Designing a minibinder for the Buchnera aphidicola ATP synthase epsilon chain

The target is the ATP synthase epsilon chain from Buchnera aphidicola: MKCNLNVVSPENIVYFGLVNKIKVSGDEGELGIYPGHLQLLSFLKPGTLYFLDNNDKQHYIYLSGGIIEINPKKINILTDVAFRFSKLDKKSIIQSEQIIRQKIQNSFIINKKKILKELSHNLEKIYINKTIR

The starting minibinder is: SEAERRRQALIAMLRWQIRVYEGNIADYERMAKRVGGGRRRRILKLKRKFEARLKALREALAEVEAMA

Co-folded model of the target and the binder:
């Protein structure tokens, strides 16, 4: 059974889509999240978000903390810092989190030029992948 | 043209991101009404960062639309 997961930071939309088997680190310990009627608003501590996507592929996202809101069909995770990592990189994530947080805070200037550069780069990757297929 | 198709794709992506951030800001406003004290302040602080991103996205969209 699957839910819509939305993971967003001020820097980008980290994930948006159907998922299942969600685990995340809450203020009071790990939260296992299942589809249901329980509405929950909770704060997250720094840690790993884990889920399976619609193709049963595993995803690992580091979260610097934030807020999770669980609704019957939608799970919102709103966070300050997030980045994807592979299962093999798990041990290095905690060590690099402080470095990443420092870089983001030092360069946390949100402007249209930076957004356009990043989105144009992402679009070129999509076009290249479609053409090569 | 290839340039115009690429420009339209960028406009669509910007509009989609704007909708997402607008929704998240509304979510923050709703969540803030349900809590108080320090938890409310944490929500509102993060909301302001999302508002800054939304403003930049709207400015970027306006710039790309003006390139026609």
């Amino acid at each position: 059974m699957k839910c819509n997961l939305n993971v967003v930071s001020p820097e980008n939309i980290v994930y948006f889509g159907l998922v299942n088997k969600i685990k995340v680190s809450g203020d009071e310990g790990e939260l296992g999240i299942y589809p249901g009627h329980l509405q929950l608003l909770s704060f997250l501590k720094p840690g790993t978000l884990y889920f399976l996507d619609n193709n049963d592929k595993q995803h690992y996202i580091y979260l610097s903390g934030g807020i999770i809101e669980i609704n019957p069909k939608k799970i919102n995770i709103l966070t300050d810092v997030a980045f994807r990592f592979s299962k093999l990189d798990k041990k290095s994530i905690i060590q690099s989190e402080q470095i990443i947080r420092q870089k983001i805070q030092n360069s946390f200037i949100i402007n249209k030029k930076k957004i356009l550069k990043e989105l144009s780069h992402n679009l070129e990757k999509i076009y290249i992948n479609k053409t090569i297929r | 043209s290839e340039a115009e198709r690429r420009r339209q794709a960028l406009i669509a992506m910007l509009r989609w991101q704007i909708r997402v951030y607008e929704g998240n800001i509304a979510d923050y406003e709703r969540m803030a009404k349900r809590v108080g004290g320090g938890r409310r302040r944490r929500i509102l602080k993060l909301k302001r960062k999302f508002e800054a991103r939304l403003k930049a996205l709207r400015e970027a969209l306006a710039e790309v639309e003006a390139m026609a």

All structures and binding changes here are computed predictions, not measurements.

The first mutant has leucine in place of both Met13, which rests on target Leu119 and Leu123, and Ala60, which meets target Lys112 and Leu116. It is predicted to lose affinity. Leu13 keeps the methionine's partners, while Leu60 trades target Lys112 for Ile115 and binder Leu57 loses that isoleucine. Added bulk at 60 may disturb its neighbor, though either substitution could be responsible. The starting sequence remains the working design.

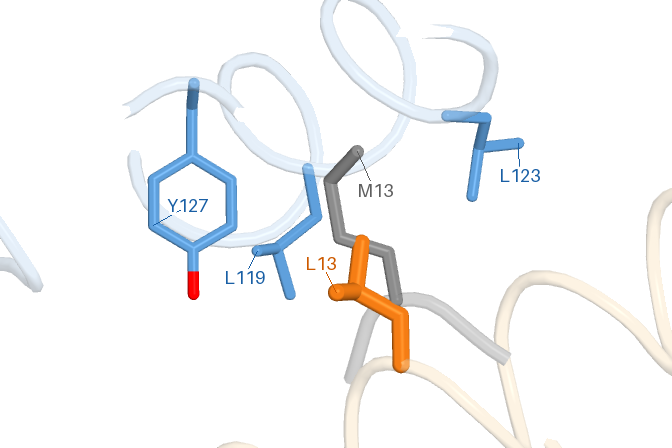
Leucine in place of Met13 near target Leu119 and Leu123, with the old side chain gray, the new orange and target residues blue. Each close-up shows one of several predicted models, with close polar atoms joined by dashes; the text goes by what most predictions agree on, which may be fewer bonds.

Next come asparagine in place of Arg6, which forms a salt bridge with target Glu124, and phenylalanine in place of Tyr21, which lies against target Val8 and Ser9 and hydrogen-bonds to the backbone of Ser9 and Asn12. This mutant shows poorer predicted binding. Asn6 only grazes target Leu123, and Phe21 retains just Val8. The missing polar contacts plausibly explain the loss.

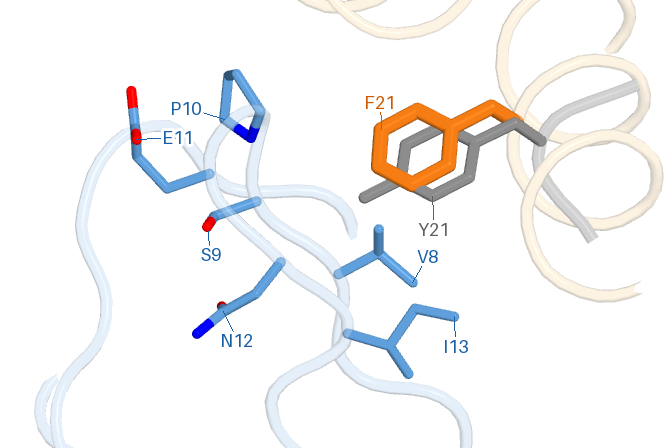
Phenylalanine in place of Tyr21, beside target Val8, Ser9 and Asn12.

Glutamine goes in place of Arg5, which skims target Tyr127, and proline in place of Ala56, which touches target Ile110 and Asn111. On this prediction, binding would be far weaker. No reliable bound arrangement emerges. Proline lacks the amide hydrogen needed for helical hydrogen bonding, so it probably disrupts the binder's second helix.

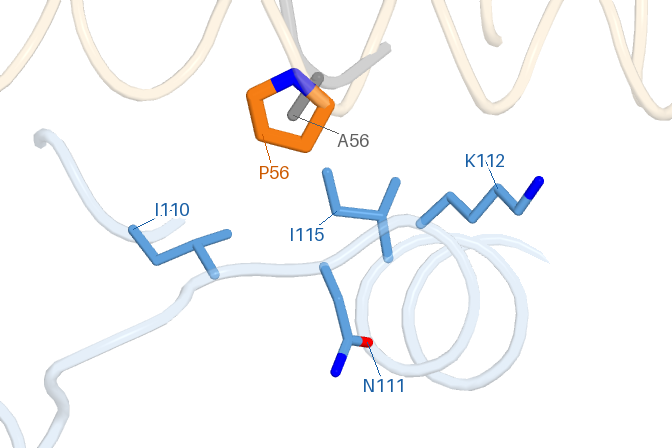
Proline in place of Ala56, near target Ile110 and Asn111.

Asparagine in place of Gln17, which contacts target Ile13, is paired with lysine in place of Arg39, which lies on target Phe43. Once these are introduced, the modelled interaction strengthens, and this becomes the working design. Both shorter side chains keep their partners, and binder Arg6 picks up target Tyr127. These small differences do not clearly explain the gain.

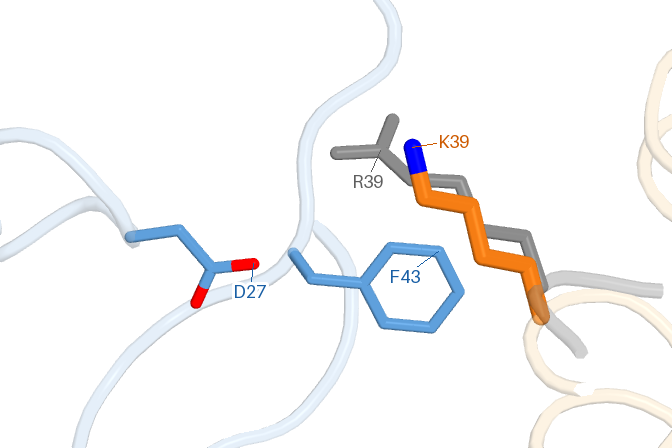
Lysine in place of Arg39, beside target Asp27 and Phe43.

The next mutant puts asparagine in place of Tyr21, with its bonds to the target backbone, and glutamine in place of Leu46, which sits against target Pro10, Thr79 and Asp80. It is expected to lose a great deal of affinity. Asn21 bonds to the backbone of target Pro10 but gives up the tyrosine's contacts, and Gln46 hardly reaches Asp80. Losing hydrophobic packing at both sites is the likely cost.

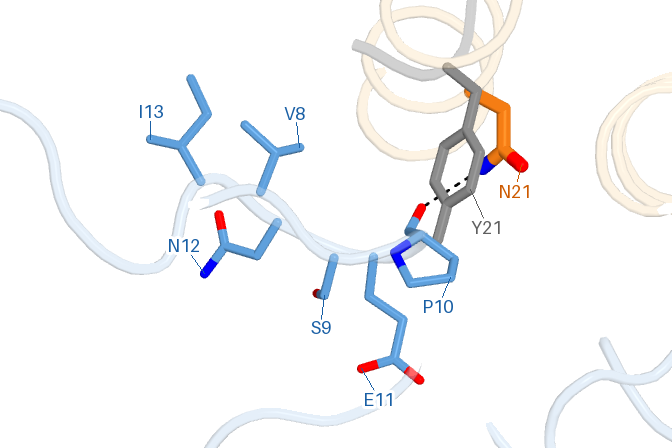
Asparagine in place of Tyr21, along target Val8 through Ile13.

Tryptophan in place of Tyr28, which covers target Ile67 and Leu78, comes with arginine in place of Lys39, on target Phe43. The mutant shows poorer computed binding. Both retain those partners, and Arg39 adds a salt bridge to target Asp27, but binder Arg34 and Arg42 lose target Glu69 and Phe43, respectively. The larger ring may shift the fit, although arginine also undoes part of the earlier favorable pair.

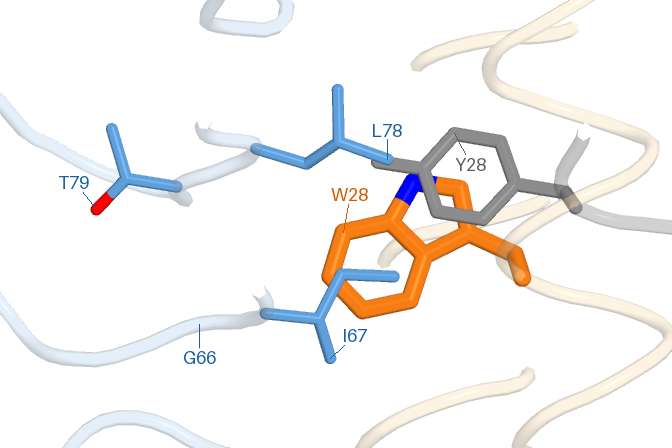
Tryptophan in place of Tyr28, beside target Ile67 and Leu78.

In the second helix, asparagine goes in place of Leu57, which touches target Ile115, and glutamine in place of Glu63, which contacts target Leu116 and pairs with the charge of Lys112. On this prediction, the pair would make binding much weaker. The binder cannot be placed with confidence. Removing a hydrophobic side chain and a charge together may loosen its hold on the target helix.

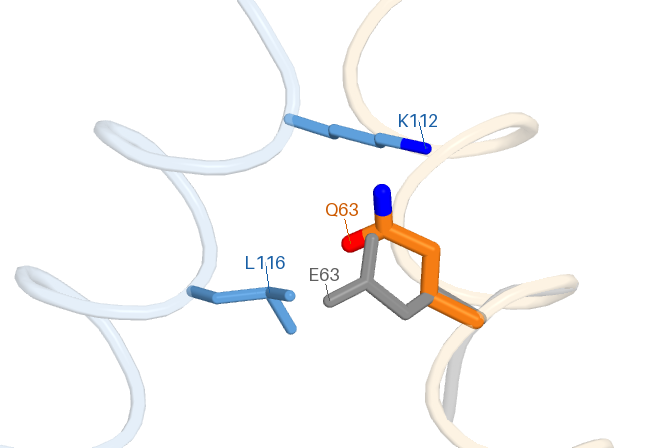
Glutamine in place of Glu63, overlaid on the earlier design's pose near target Lys112 and Leu116.

Methionine in place of Arg30, the salt-bridge partner of target Glu69, accompanies tyrosine in place of Leu46, against target Pro10, Thr79 and Asp80. With both introduced, the predicted interaction weakens sharply, and the complex is too uncertain to assign contacts. The lost charge, crowding by the ring, or both could account for it.

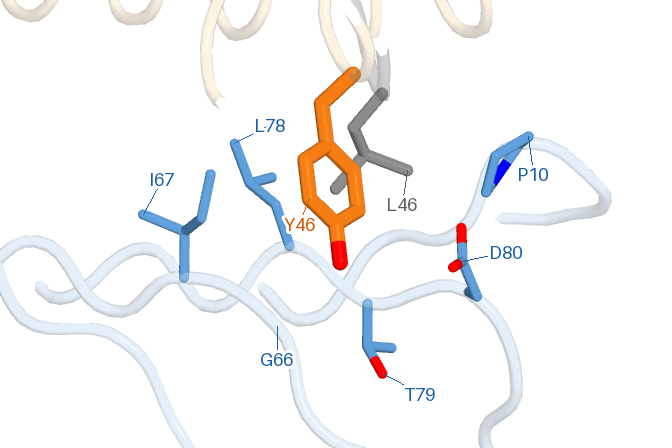
Tyrosine in place of Leu46, near target Pro10, Thr79 and Asp80.

Now lysine goes in place of Arg6, which contacts target Glu124 and Tyr127, and serine in place of binder Asp27, which hydrogen-bonds to target Asn76 and sits close to Glu69. The mutant is predicted to gain affinity and becomes the working design. Ser27 hydrogen-bonds to Glu69, and binder Met31 moves onto target Ser42 and Phe43. Since Lys6 makes little contact, relief of repulsion between the two acids is the likelier cause, though it is not isolated.

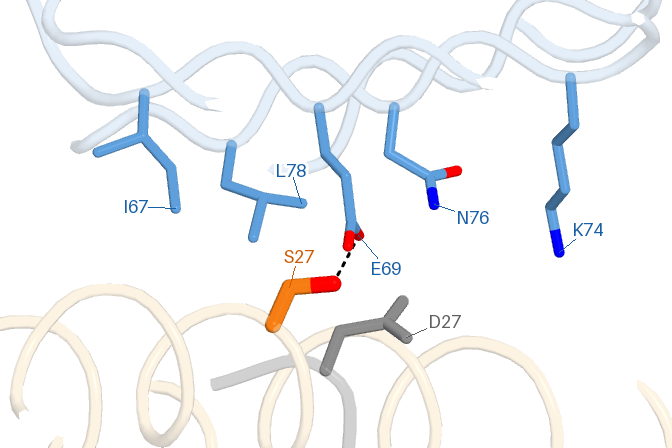
Serine in place of binder Asp27, near target Glu69 and Asn76.

Histidine in place of Ser27 alone changes this new partner of target Glu69. The mutant shows much poorer predicted binding. His27 keeps the hydrogen bond and presses against target Glu69 and Leu78, while binder Arg34 loses its bond to the backbone of target Leu41. The ring may be too large here, so added contact need not mean a better fit.

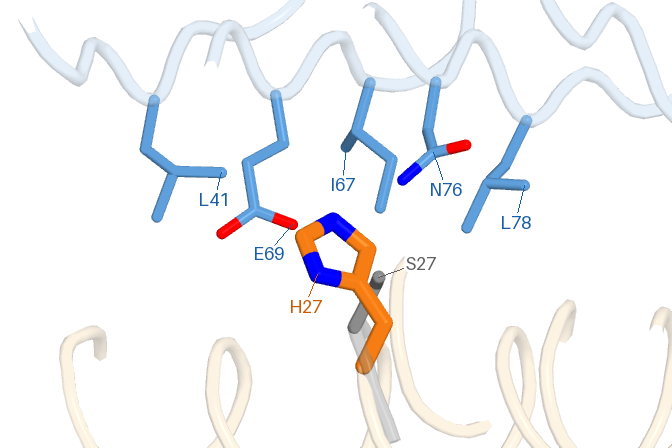
Histidine in place of Ser27, near target Leu41, Glu69 and Leu78.

Phenylalanine in place of Tyr28 removes the hydroxyl from the ring over target Ile67 and Leu78. On this prediction, binding would be stronger, and the substitution joins the working design. The ring keeps both partners, while binder Leu46 and Arg53 gain packing against target Thr79 and Pro10, respectively. This hydrophobic patch on the target's strands probably prefers a ring with no polar group to bury.

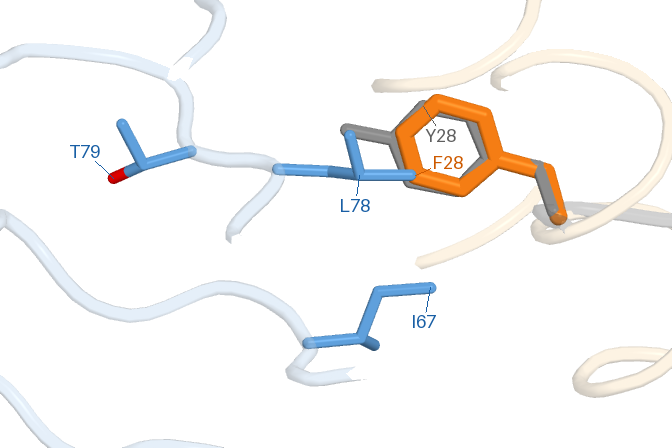
Phenylalanine in place of Tyr28, beside target Ile67, Leu78 and Thr79.

Histidine then goes in place of Leu46, which lies against target Pro10, Thr79 and Asp80. Once it is introduced, the computed interaction weakens. His46 hydrogen-bonds to Asp80 but loses the leucine's packing, and binder Val35 leaves target Phe43. The polar bond apparently does not repay the loss of a snug aliphatic fit.

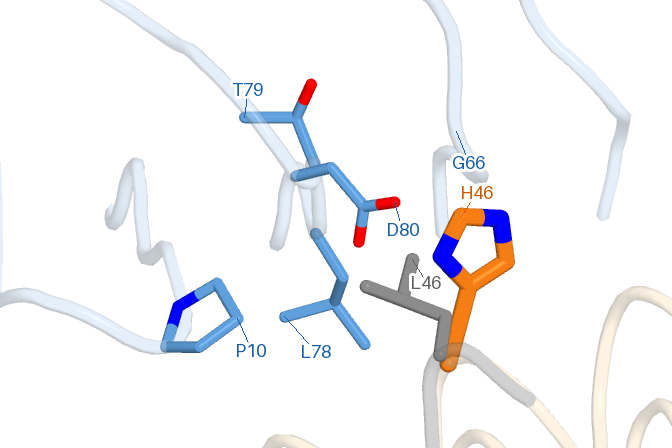
Histidine in place of Leu46, near target Pro10, Thr79 and Asp80.

Asparagine in place of Leu14, on target Leu119, is combined with threonine in place of binder Ile43, on target Phe43. This mutant is expected to gain affinity and becomes the working design. Asn14 still meets Leu119, Thr43 only brushes Phe43, and binder Val20 loses target Val8. The contacts offer no explanation for the improvement.

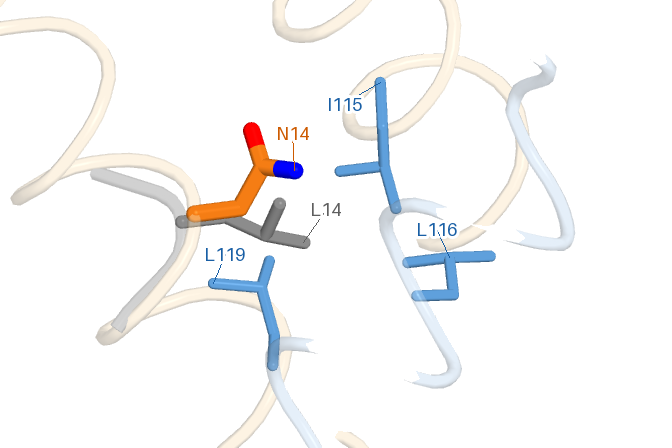
Asparagine in place of Leu14, near target Ile115, Leu116 and Leu119.

Threonine in place of Ser27 adds a methyl group to the residue bonded to target Glu69. The mutant shows essentially unchanged predicted binding, so serine stays. Thr27 preserves the hydrogen bond and adds packing with target Glu69 and Leu78. There seems to be room for a methyl, though not for histidine's ring.

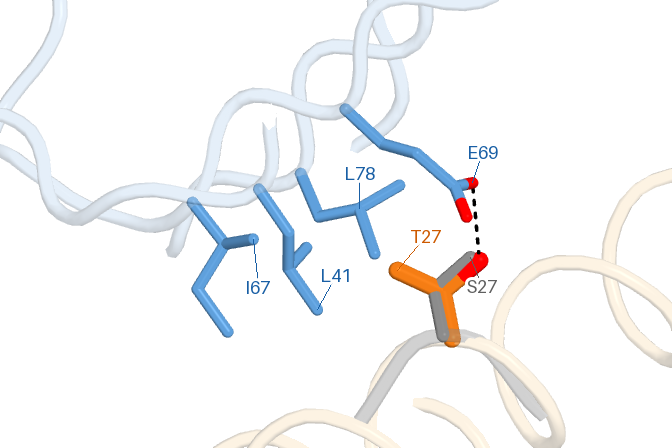
Threonine in place of Ser27, beside target Glu69 and Leu78.

Valine goes in place of both Met31, which spans target Leu41, Ser42, Phe43 and Ile67, and Phe50, which covers target Val8, Ser9, Pro10 and Leu78. On this prediction, binding would be far weaker. No dependable complex is obtained. Valine is probably too short for one or both sites, and it is also less favorable in a helix.

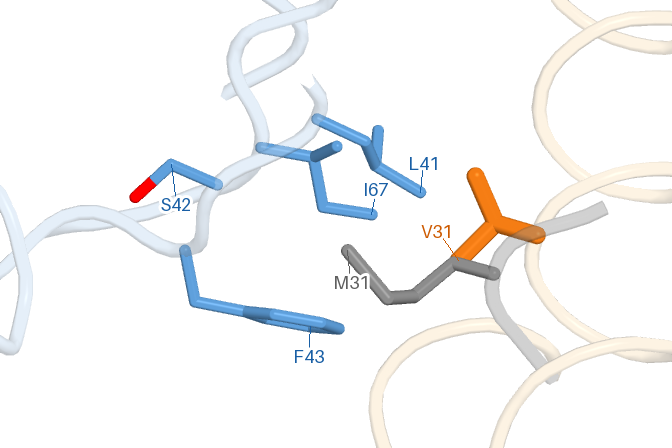
Valine in place of Met31, near target Leu41, Phe43 and Ile67.

Histidine in place of Asn24, which touches target Val8 and Leu78, comes with tyrosine in place of Phe50, which shares those partners. Once both are introduced, the modelled interaction weakens greatly. Yet His24 adds target Asn76, and Tyr50 keeps its packing while bonding to the backbone of target Val8 and Thr79. Enlarging two residues over one patch may crowd it or bury polar groups at a cost.

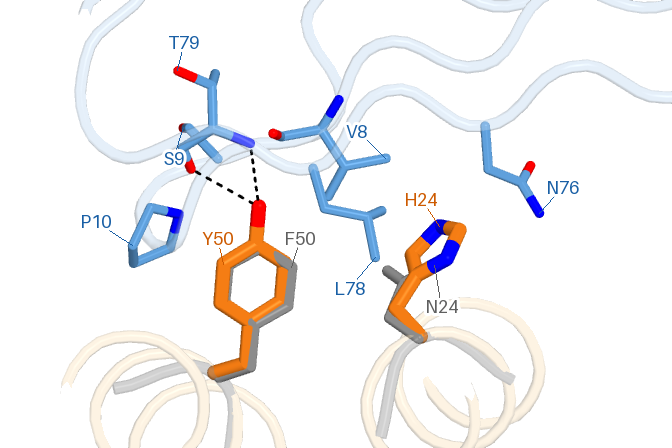
Tyrosine in place of Phe50 and histidine in place of Asn24, around target Val8, Asn76, Leu78 and Thr79.

The next mutant has aspartate in place of Ser27, bonded to target Glu69, and arginine in place of Lys39, which now pairs with target Asp27 as well as touching Phe43. It is predicted to lose affinity. Arg39 keeps both contacts, but the binder's aspartate, though bonded to target Asn76, again brings negative charge near Glu69, and binder Met31 loses target Ser42. Repulsion is a plausible cause, with arginine possibly contributing.

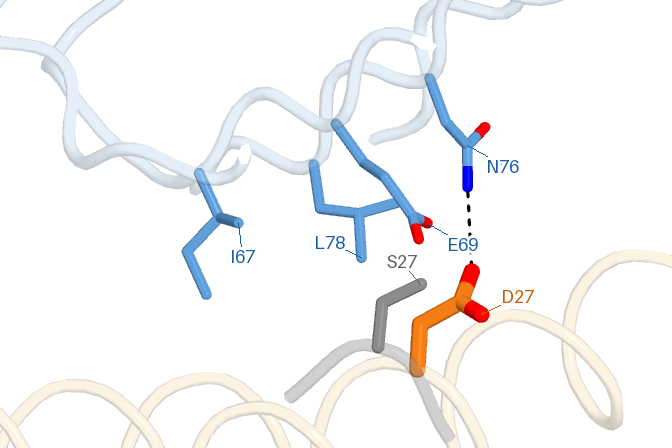
Aspartate in place of Ser27, near target Glu69 and Asn76.

Isoleucine goes in place of Met31, which rests on target Leu41, Ser42, Phe43 and Ile67. The mutant shows about the same computed binding, and methionine stays. Ile31 keeps Leu41 and Ile67 but exchanges the others for Glu69. Binder Asn24 gains a hydrogen bond to target Asn76, while binder Lys39 loses its salt bridge, so gains and losses may cancel.

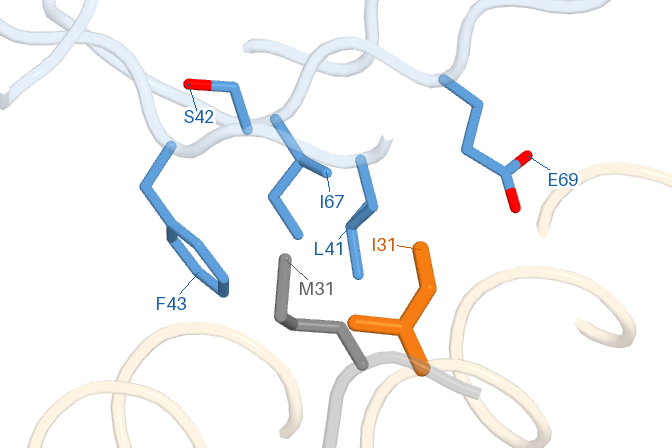
Isoleucine in place of Met31, near target Leu41, Ile67 and Glu69.

The best design overall is the working design carrying Lys6, Asn14, Asn17, Ser27, Phe28, Lys39 and Thr43. It is predicted to bind far better than the start, with a confidently modelled interface. Its sequence is: SEAERKRQALIAMNRWNIRVYEGNIASFERMAKRVGGGKRRRTLKLKRKFEARLKALREALAEVEAMA

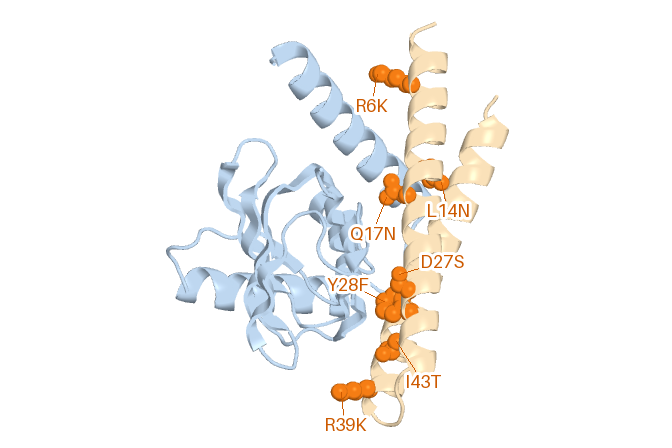
The final complex, with the target pale blue, the binder pale orange and side chains that differ from the start as orange spheres.

The predictions favor a binder that covers the hydrophobic residues of the target's strands with closely fitting side chains. Single substitutions support phenylalanine over tyrosine at binder position 28, against target Ile67 and Leu78, and leucine over histidine at 46, while methionine and isoleucine serve about equally at 31. Paired substitutions suggest, less firmly, keeping binder Asn24 and Phe50 over target Val8 and Leu78, and binder Tyr21 for its ring and its bonds to the target backbone.

Beside target Glu69, the predictions favor a small, neutral hydrogen-bond donor at binder position 27, serine or threonine, with Arg30 supplying positive charge. The best design also pairs binder Lys39 and Lys49 with target Asp27 and Asp80, and holds the target helix through hydrophobic binder residues such as Leu10, Met13 and Leu57, plus a salt bridge from Glu63 to target Lys112. The changes to avoid appear to be an acid or a bulky ring at 27, proline within the second helix, and extra hydrogen bonds bought at the expense of hydrophobic fit.